Residue replacements in a minibinder designed against a DUF7673 family protein

The target was a DUF7673 family protein from Gammaproteobacteria, possibly a single domain of it.

Target sequence: MKPLTATAALASVLAATDEAETARAHAYQQGMPALIRLLDVARRHSGQSAVVGRFLLGLYNGPENPFDLTSLRALDHSLLEDCLLLLRMDNQPAREIHEYLSNGSVLFAELHQAYGQGGAQ

Starting minibinder sequence: SEERAEKLLAEVQRLFAEEKATIDELYEASKSRKPKISENETDVEVAQVKLKYRRQILRLVRAFFAQ

This is the structural model for those sequences.
């Protein structure tokens, strides 16, 4: 469907562009707290900590940290929801996952030590 | 006026074309680059270009309808 006037075309552009910006802002708003919660969980010593740690590493470096999606079945509902919120934020990334945090490189180096290939259990 | 809308629409179309050309150049340049740890540094650069143009277009069109 093509707009009949320039004003109608501009209204269509406005609607689409505003929707995309709103969705991105919402995804960031929910995704950042989820990233922080997941990082806190990954530092613990539970079965779910290992799943979360590997999930985060997969977002950080997928080729070196392949992630088994069926592992998500082991997560409590709230942790699964946090993983989904983070995926939504990272779908069109404004930056690399570790760059959202000032100490992110250190945190992800620690995750690699704990859960990376050769170290993970 | 509709005449004012036509001028803005032409500018918006020019910005869309500039965005596409910039993204095409990034993908062409990526053919000679090694990927970063996260697999595709170019995808992040492309996402940043899309965001830049989306925000500029949104600013212009919002101002047009606010008058």
């Amino acid at each position: 469907m093509k707009p009949l006037t320039a004003t109608a075309a501009l209204a269509s552009v406005l609607a689409a562009t505003d929707e995309a910006e709103t969705a991105r802002a919402h995804a960031y708003q929910q995704g950042m707290p989820a990233l922080i919660r997941l990082l806190d969980v990954a530092r613990r010593h539970s079965g779910q900590s290992a799943v979360v740690g590997r999930f985060l590493l997969g977002l950080y470096n997928g080729p070196e940290n392949p992630f088994d999606l069926t592992s998500l079945r082991a997560l409590d509902h709230s942790l699964l929801e946090d993983c989904l919120l983070l995926l939504r934020m990272d779908n069109q990334p404004a930056r690399e996952i570790h760059e959202y945090l000032s100490n992110g490189s250190v945190l992800f180096a620690e995750l690699h030590q704990a859960y990376g290939q050769g170290g993970a259990q | 006026s509709e005449e004012r809308a036509e001028k803005l629409l032409a500018e918006v179309q020019r910005l869309f074309a500039e965005e596409k050309a910039t993204i095409d150049e990034l993908y062409e340049a990526s053919k000679s680059r090694k990927p970063k740890i996260s697999e595709n540094e170019t995808d992040v650069e492309v996402a940043q270009v899309k965001l830049k143009y989306r925000r500029q277009i949104l600013r212009l069109v919002r101002a047009f309808f606010a008058q």

Each reported effect rests on a model's assessment of a predicted interface, so structures and outcomes alike were computed rather than measured.

1. The Leu9Met/Val61Ala variant ranked far worse than the starting design, which remained the parent sequence. Leu9, in binder helix 1, had rested against target Ala6, Ala9 and Leu10, and Val61, in helix 2, against target Leu10 and Leu14. The variant could not be placed reliably on the target. A more flexible chain at position 9 and a smaller one at 61 may have loosened the hydrophobic packing around target Leu10.

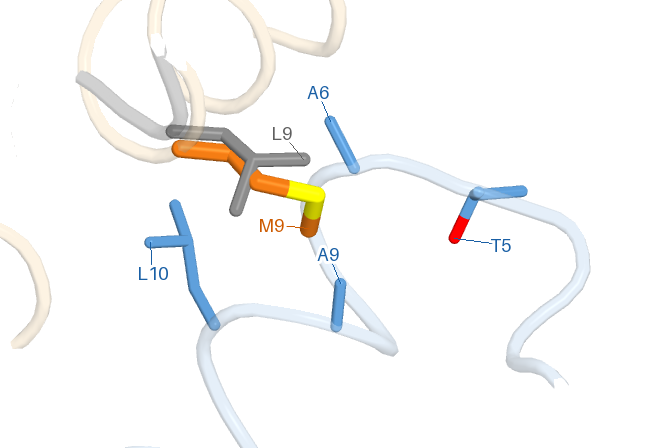
Leu9Met is overlaid on the parent pose near target Ala6, Ala9 and Leu10, with the old side chain gray, the new one orange and target residues blue. Dashes in these pictures mark polar contacts in a single prediction; the text follows the consensus of the predictions, so the two can differ.

2. With Ile37Met/Arg54Leu, predicted affinity fell sharply. In binder helix 2, Ile37 had touched target Tyr60 and made a backbone hydrogen bond to Asn61, while Arg54 had lain against target Thr17 and Ala20 and formed a salt bridge with Glu21. No dependable pose emerged. Leucine cannot form that salt bridge, a plausible cost, although its effect was not separated from that of Met37.

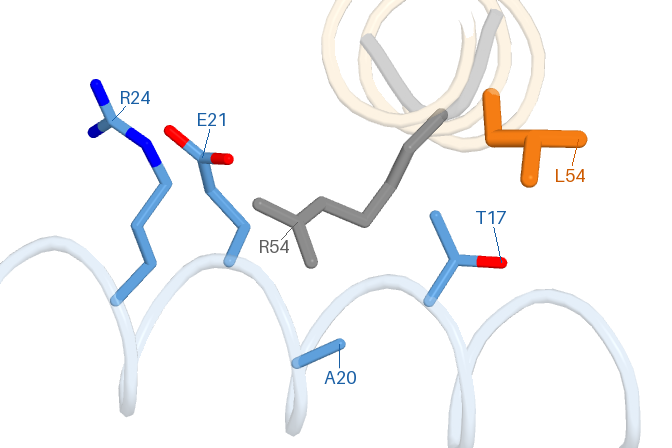
Arg54Leu is overlaid on the parent pose beside target Thr17, Ala20, Glu21 and Arg24.

3. Leu51Val, in helix 2, caused the modelled interface to deteriorate. Leucine had leaned against target Arg24, whereas valine met target Ala25 and His26 in a shifted pose. Binder Val44 and Ala47 left the target loop around Pro93, and new contacts formed with target Gln29 and Met32. The shorter, β-branched side chain probably lacked the reach to hold the original arrangement.

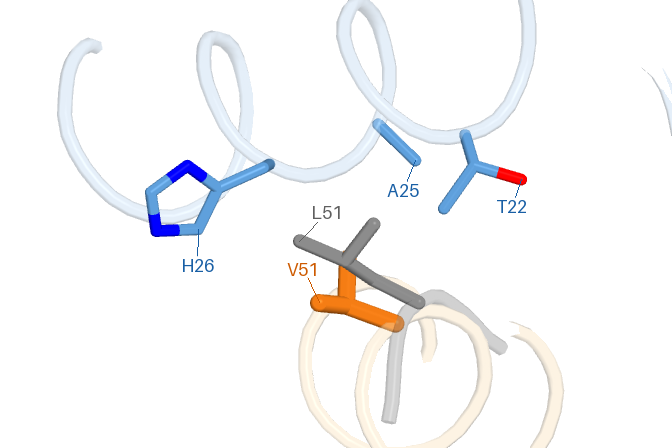
Leu51Val is shown near target Thr22, Ala25 and His26, with the parent binder overlaid on the new pose.

4. The Glu2Arg/Ile37Leu pair was expected to reduce affinity greatly. Glu2, at the start of binder helix 1, had hydrogen-bonded to target Thr7 and the backbone of Ala6, and Ile37 had adjoined target Tyr60. The variant's position on the target was uncertain. Arginine cannot take over glutamate's role as a hydrogen-bond acceptor, but the altered branching at position 37 may also have mattered.

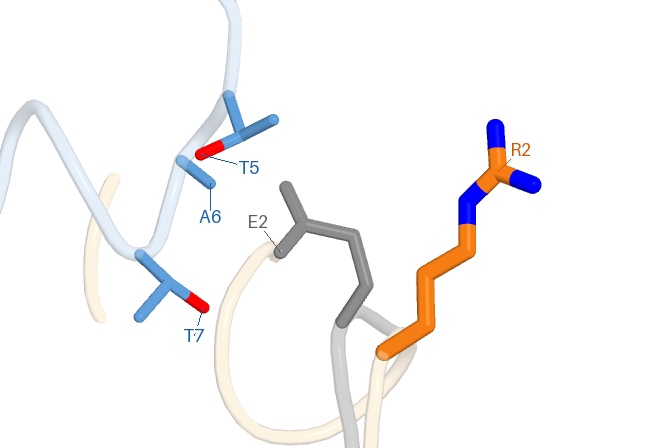
Glu2Arg is overlaid on the parent pose next to target Thr5, Ala6 and Thr7.

5. Asn40Arg improved the modelled interface and was adopted into the parent sequence. The asparagine, in helix 2, had made no lasting contact with the target. Arginine lay against target Tyr60, hydrogen-bonded to the backbone of Leu59 and Tyr60, and formed a salt bridge with Glu96; binder Lys36 also came to touch target Pro63. A long, positively charged side chain apparently suited this site because it could reach both backbone carbonyls and an acidic group.

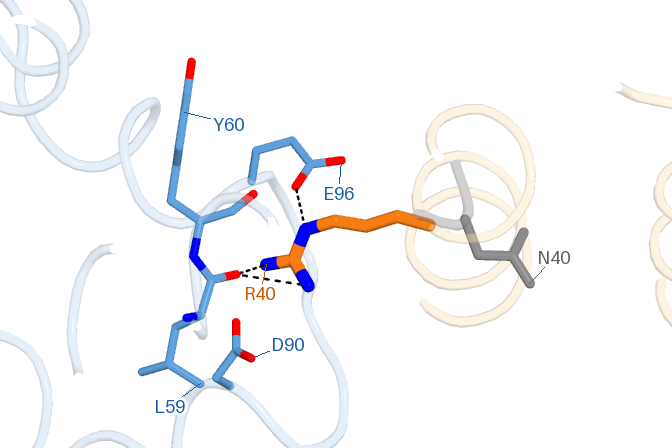
Asn40Arg is shown among target Leu59, Tyr60, Asp90 and Glu96.

6. Predicted affinity fell with Glu2Ala, and the parent sequence was kept. Glutamate had touched target Thr5 and Ala6 and hydrogen-bonded to the backbone of Ala6 and Thr7 and to the Thr7 side chain. Alanine retained none of this. These target residues lie at the start of a helix, where exposed backbone amides welcome a carboxylate, so the loss of a capping interaction was the likely cause.

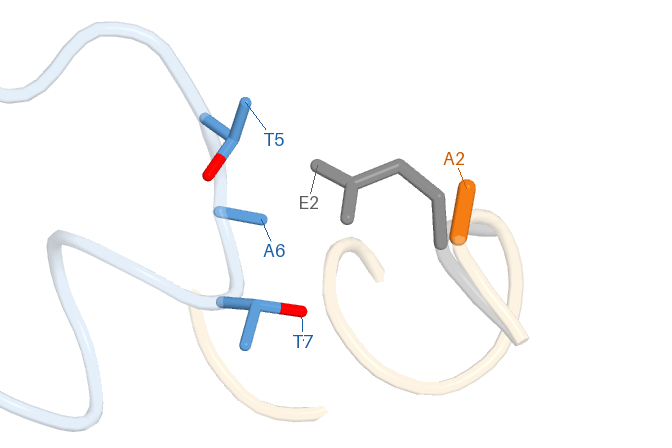
Glu2Ala is shown beside target Thr5, Ala6 and Thr7.

7. For Glu6Leu/Arg62His, the modelled interface deteriorated markedly. Leu6 in binder helix 1 touched target Ala6, as the glutamate had. In helix 2, His62 replaced the salt bridge to target Asp18 with a hydrogen bond and met Leu14. Binder Arg40 gained a salt bridge to target Asp90 but lost its bond to the Tyr60 backbone, and binder Arg54 left target Thr17 and Ala20. A largely neutral histidine may have been a poor partner for Asp18, though Leu6 could have contributed.

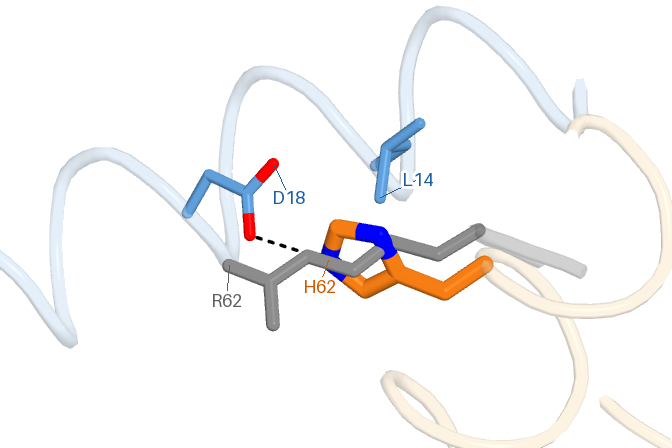
Arg62His is shown with target Leu14 and Asp18.

8. The Pro35Gly/Val44Leu variant ranked better and became the parent sequence. Position 35, in a binder loop, had no persistent target contact as either residue. In helix 2, Leu44 kept valine's contacts with target Pro93 and Arg95 and extended to Glu96. The longer hydrophobic side chain may have covered this target loop more fully, although added flexibility from Gly35 was an equally untested explanation.

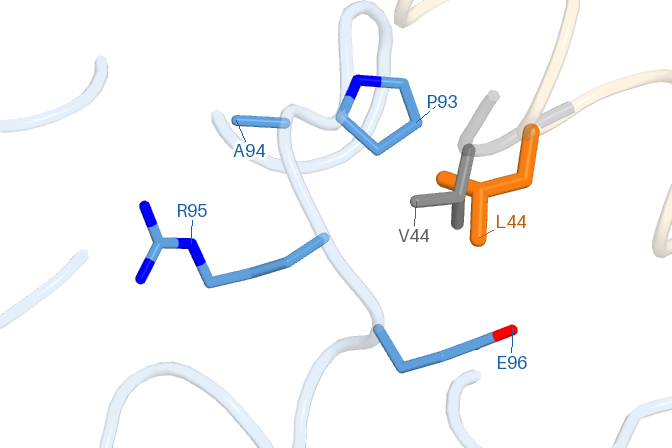
Val44Leu is shown against target Pro93, Ala94, Arg95 and Glu96.

9. Leu44Phe/Leu58Ser lowered predicted affinity. Phe44 touched the same target residues as leucine. Further along binder helix 2, Leu58 had covered target Thr17, Asp18 and Glu21, whereas serine only grazed that helix. The backbone hydrogen bond made by binder Gln48 moved from target Ala94 to Pro93. Lost packing at position 58 seemed the simpler explanation, but the bulkier Phe44 might also have disturbed the loop contacts.

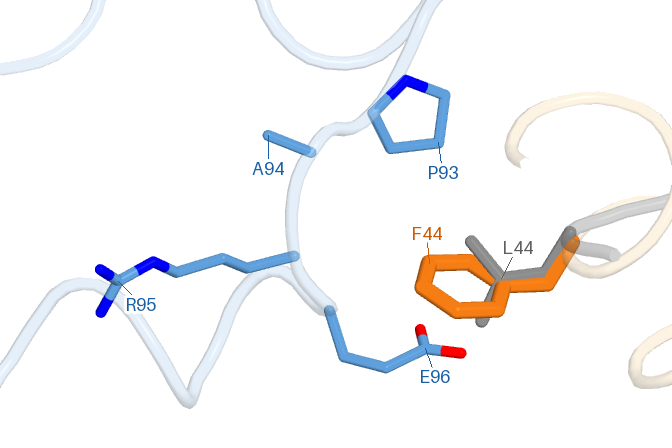
Leu44Phe is shown against target Pro93, Ala94, Arg95 and Glu96.

10. The Leu51Arg/Arg62Lys variant ranked worse than the parent sequence. Leu51 now lay between target Arg24 and Ala94; arginine kept the Arg24 contact but exchanged Ala94 for a hydrogen bond to the Pro93 backbone. Lys62 preserved the salt bridge to target Asp18 and touched Leu14. Binder Gln48 lost its bond to target Ala94, and binder Arg54 left target Thr17 and Ala20. Further positive charge beside target Arg24 may have been unfavorable, though neither replacement was tested alone.

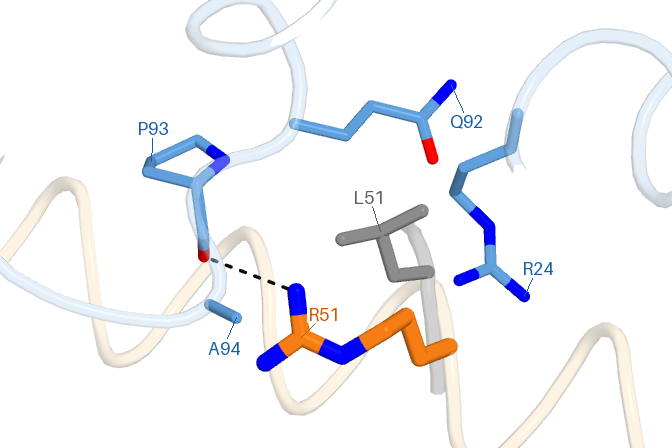
Leu51Arg is shown near target Arg24, Gln92, Pro93 and Ala94.

11. With Arg40Trp/Ala47Ile, the modelled interface deteriorated severely. Binder Arg40 had engaged target Glu96 and the Tyr60 backbone, and binder Ala47 had touched target Pro93. The pose changed, placing Trp40 against target Met32, Pro33, Ile36 and Leu101, and Ile47 against target Ala25 and Tyr28. Binder Leu44 also left its target loop. The new hydrophobic contacts apparently did not compensate for the polar anchor and loop packing that were given up.

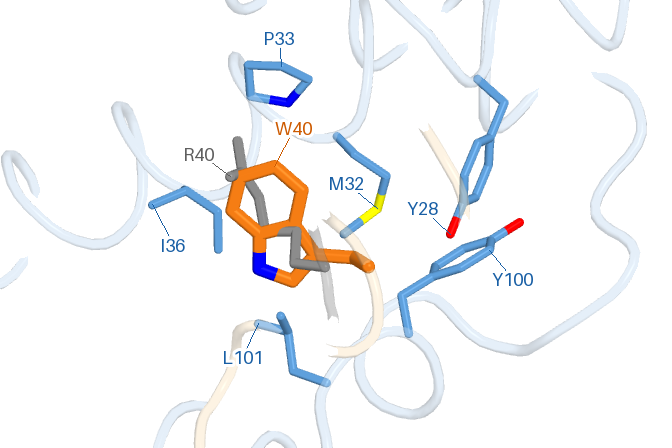
Arg40Trp is shown near target Tyr28, Met32, Pro33, Ile36 and Leu101, with the parent binder overlaid on the new pose.

12. Predicted affinity fell steeply for Val12Leu/Arg55Lys. In binder helix 1, Val12 had only brushed target Leu10 and Val13, and leucine made firmer contact with Leu10. In helix 2, Arg55 had formed a salt bridge with target Glu21, but lysine found no regular partner. Positive charge alone may have been insufficient without arginine's reach and broad guanidinium group, although crowding by Leu12 was also possible.

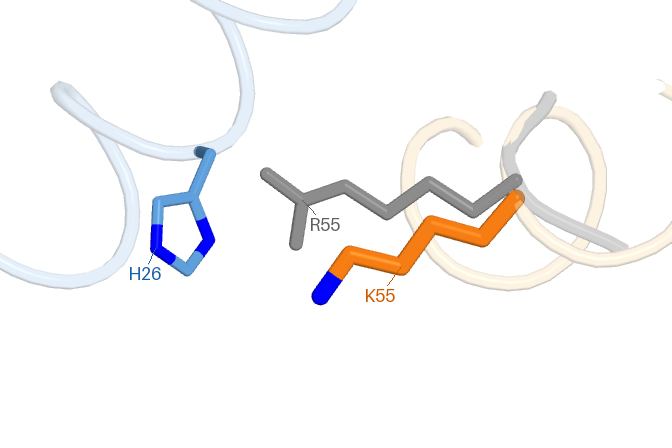
Arg55Lys is shown with target His26, with the parent binder overlaid on the new pose.

13. The Leu44Gln/Leu51Ile variant ranked much worse. Gln44 hydrogen-bonded to target Glu96 but gave up leucine's packing along Pro93, Arg95 and Glu96. Ile51 lost target Arg24 and only skimmed Gln92, Pro93 and Ala94. Binder Arg54 parted from target Ala20 and Gln92, and binder Arg55 lost its salt bridge to target Glu21. Together, the replacements seemed to loosen helix 2 from both the target's loop and its long helix.

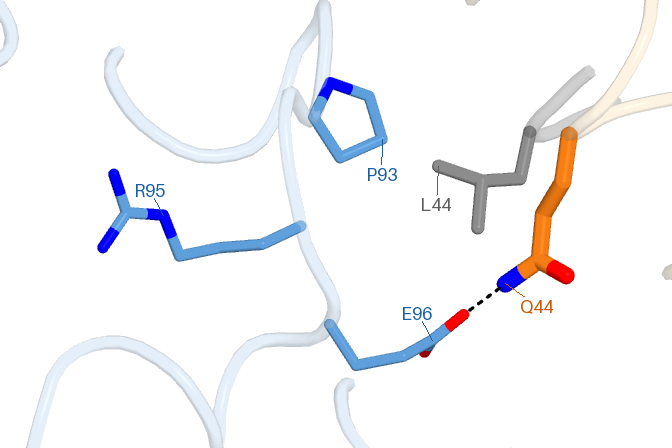
Leu44Gln is shown beside target Pro93, Arg95 and Glu96.

14. Leu58His was expected to reduce affinity substantially. Histidine kept leucine's contacts with target Thr17, Asp18 and Glu21 and added a hydrogen bond to Asp18. Elsewhere, however, the contacts of binder Leu44, Gln48 and Arg54 with target Arg95, Ala94 and Thr17, respectively, disappeared. The rigid, polar ring may have displaced helix 2. Together with the Ser58 variant, this suggested that the position favored aliphatic packing despite its acidic neighbors.

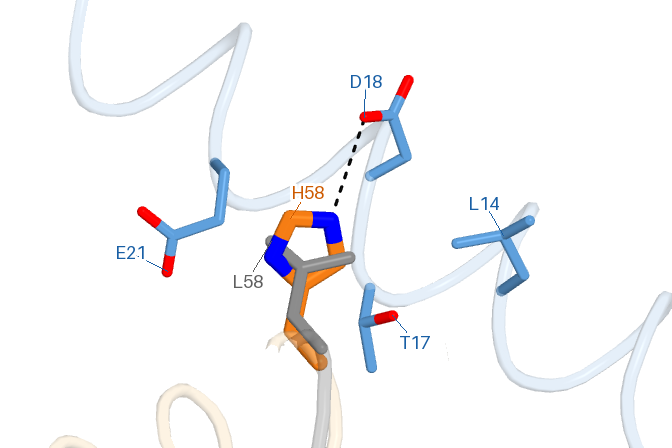
Leu58His is shown among target Leu14, Thr17, Asp18 and Glu21.

15. The modelled interface deteriorated with Leu8Val/Leu51Ile. Val8 in binder helix 1 still touched target Leu10, and Ile51 kept target Arg24 but no longer reached Ala94. These modest changes explained the result only in part. It nevertheless agreed with the earlier Val51 and Ile51 variants, which hinted that β-branched residues spanned this gap less well than leucine.

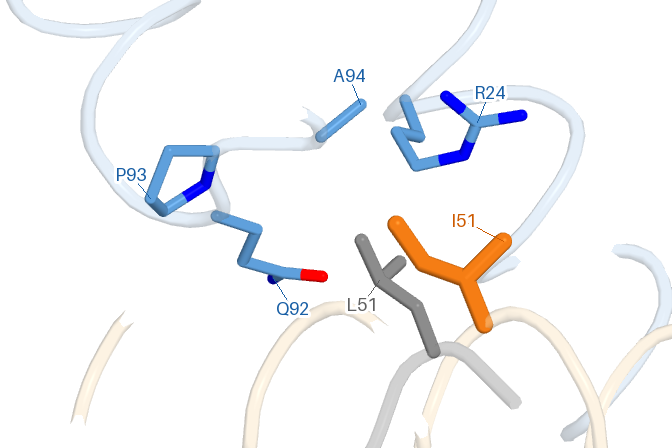
Leu51Ile is shown near target Arg24, Gln92, Pro93 and Ala94.

16. Arg40Asn/Arg54Tyr produced a large fall in predicted affinity. The replacements removed the binder arginines that had engaged target Tyr60 and Glu96 at position 40, and target Glu21 and Gln92 at position 54. No trustworthy placement was obtained. Because the starting design had accommodated Asn40, the reversion alone was unlikely to explain this, and the bulky, uncharged Tyr54 probably contributed.

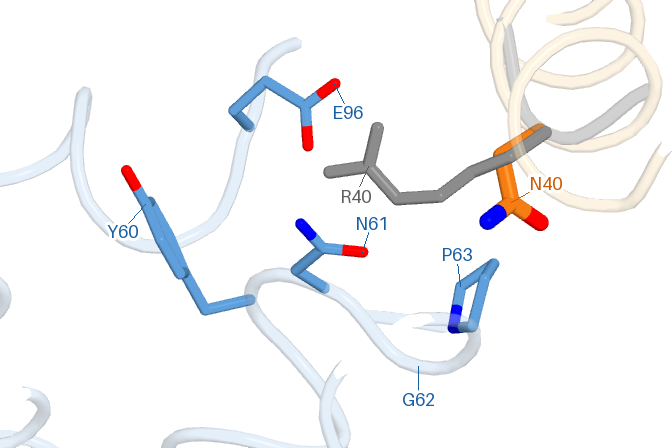
Arg40Asn is overlaid on the parent pose near target Tyr60, Asn61, Gly62, Pro63 and Glu96.

17. The Ala5Val variant ranked far below the parent sequence. Ala5, in binder helix 1, had sat against target Ala6 and Thr7, and with valine there the model could not settle on a credible complex. The site probably had room for little more than a methyl group, and valine's lower helix propensity may have added to the cost.

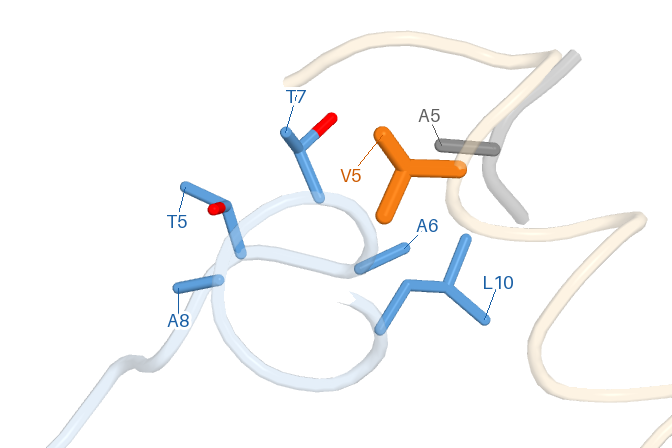
Ala5Val is overlaid on the parent pose beside target Thr5, Ala6, Thr7, Ala8 and Leu10.

18. Predicted affinity rose with Ala47Ser/Gln56Glu, and both replacements entered the parent sequence. In binder helix 2, Ser47 kept alanine's contact with target Pro93 and added a hydrogen bond to its backbone, while binder Arg54 lost touch with target Thr17. Position 56 did not consistently engage the target as either residue. A small hydroxyl group reaching a loop carbonyl was the visible gain, but an indirect effect of Glu56 could not be excluded.

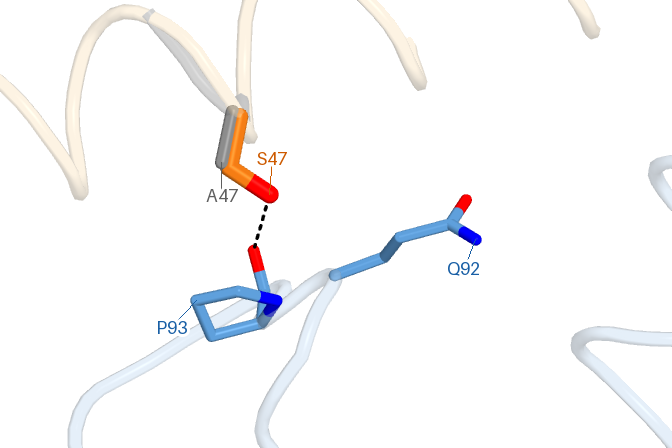
Ala47Ser is shown next to target Gln92 and Pro93.

19. The Leu44Lys/Ser47Phe variant ranked worse, leaving the parent sequence unchanged. Lys44 retained leucine's contacts and added salt bridges to target Glu96 and Glu99. Phe47 spread over target Arg24, Gln92, Pro93 and Ala94 but could not make serine's hydrogen bond. Binder Gln48 and Leu51 both lost target Ala94, and binder Arg54 lost its bond to target Gln92 while regaining Thr17. The ring may have crowded its neighbors off the loop, though the effect of Lys44 was not isolated.

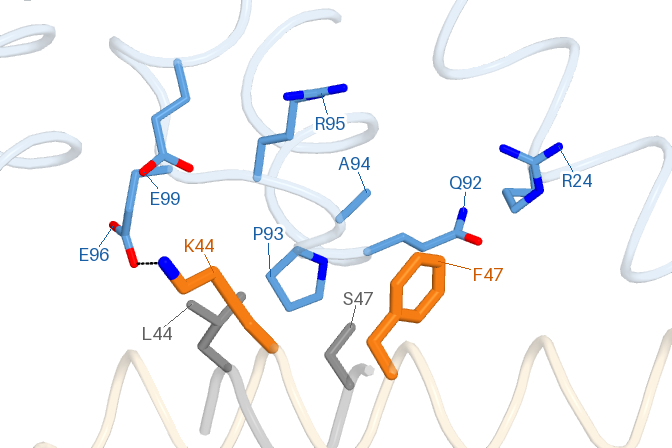
Leu44Lys/Ser47Phe is shown with target Arg24, Gln92, Pro93, Ala94, Arg95, Glu96 and Glu99.

The best design overall was variant 18, which carried Pro35Gly/Asn40Arg/Val44Leu/Ala47Ser/Gln56Glu. It ranked far better than the starting design, and its interface was predicted with confidence.

Final minibinder sequence: SEERAEKLLAEVQRLFAEEKATIDELYEASKSRKGKISERETDLEVSQVKLKYRREILRLVRAFFAQ

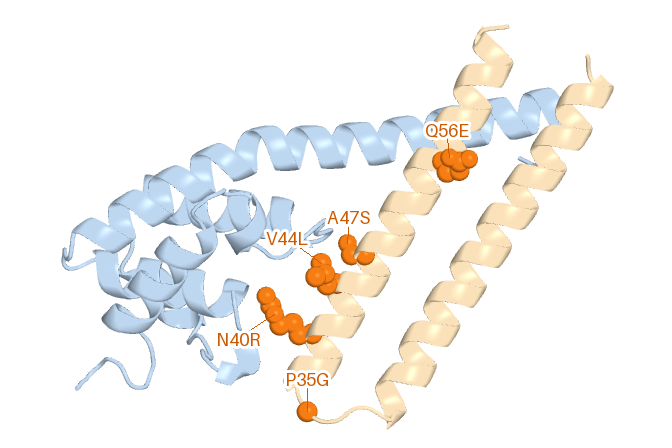
The final complex is shown with the target pale blue, the binder pale orange and the side chains that differ from the start as orange spheres.

At the start of the target's long helix, the predictions favored a hydrogen-bond-accepting glutamate at binder position 2 and a small alanine at position 5. Binder Leu8, Leu9, Val61, Phe64 and Phe65 formed a hydrophobic cluster around target Leu10, and binder Phe16 met target Val13, although none of these was varied alone. Further along, the predictions favored leucine at binder positions 51 and 58, with arginines at 54 and 55 facing target Glu21 and at 62 facing Asp18. The evidence for these arginines came only from paired replacements.

At the target loops, the clearest predicted gain came from binder Arg40, which linked the backbone of target Leu59 and Tyr60 to Glu96. Binder Leu44 and the small, polar Ser47 appeared to suit the loop around target Pro93, with binder Gln48 bonding to the Ala94 backbone. The predictions argued against β-branched residues at binder positions 5 and 51 and polar ones at 58, and more tentatively against bulk at 47 or loss of the interface arginines. An added hydrogen bond or salt bridge did not bring a better ranking when the surrounding contacts were lost.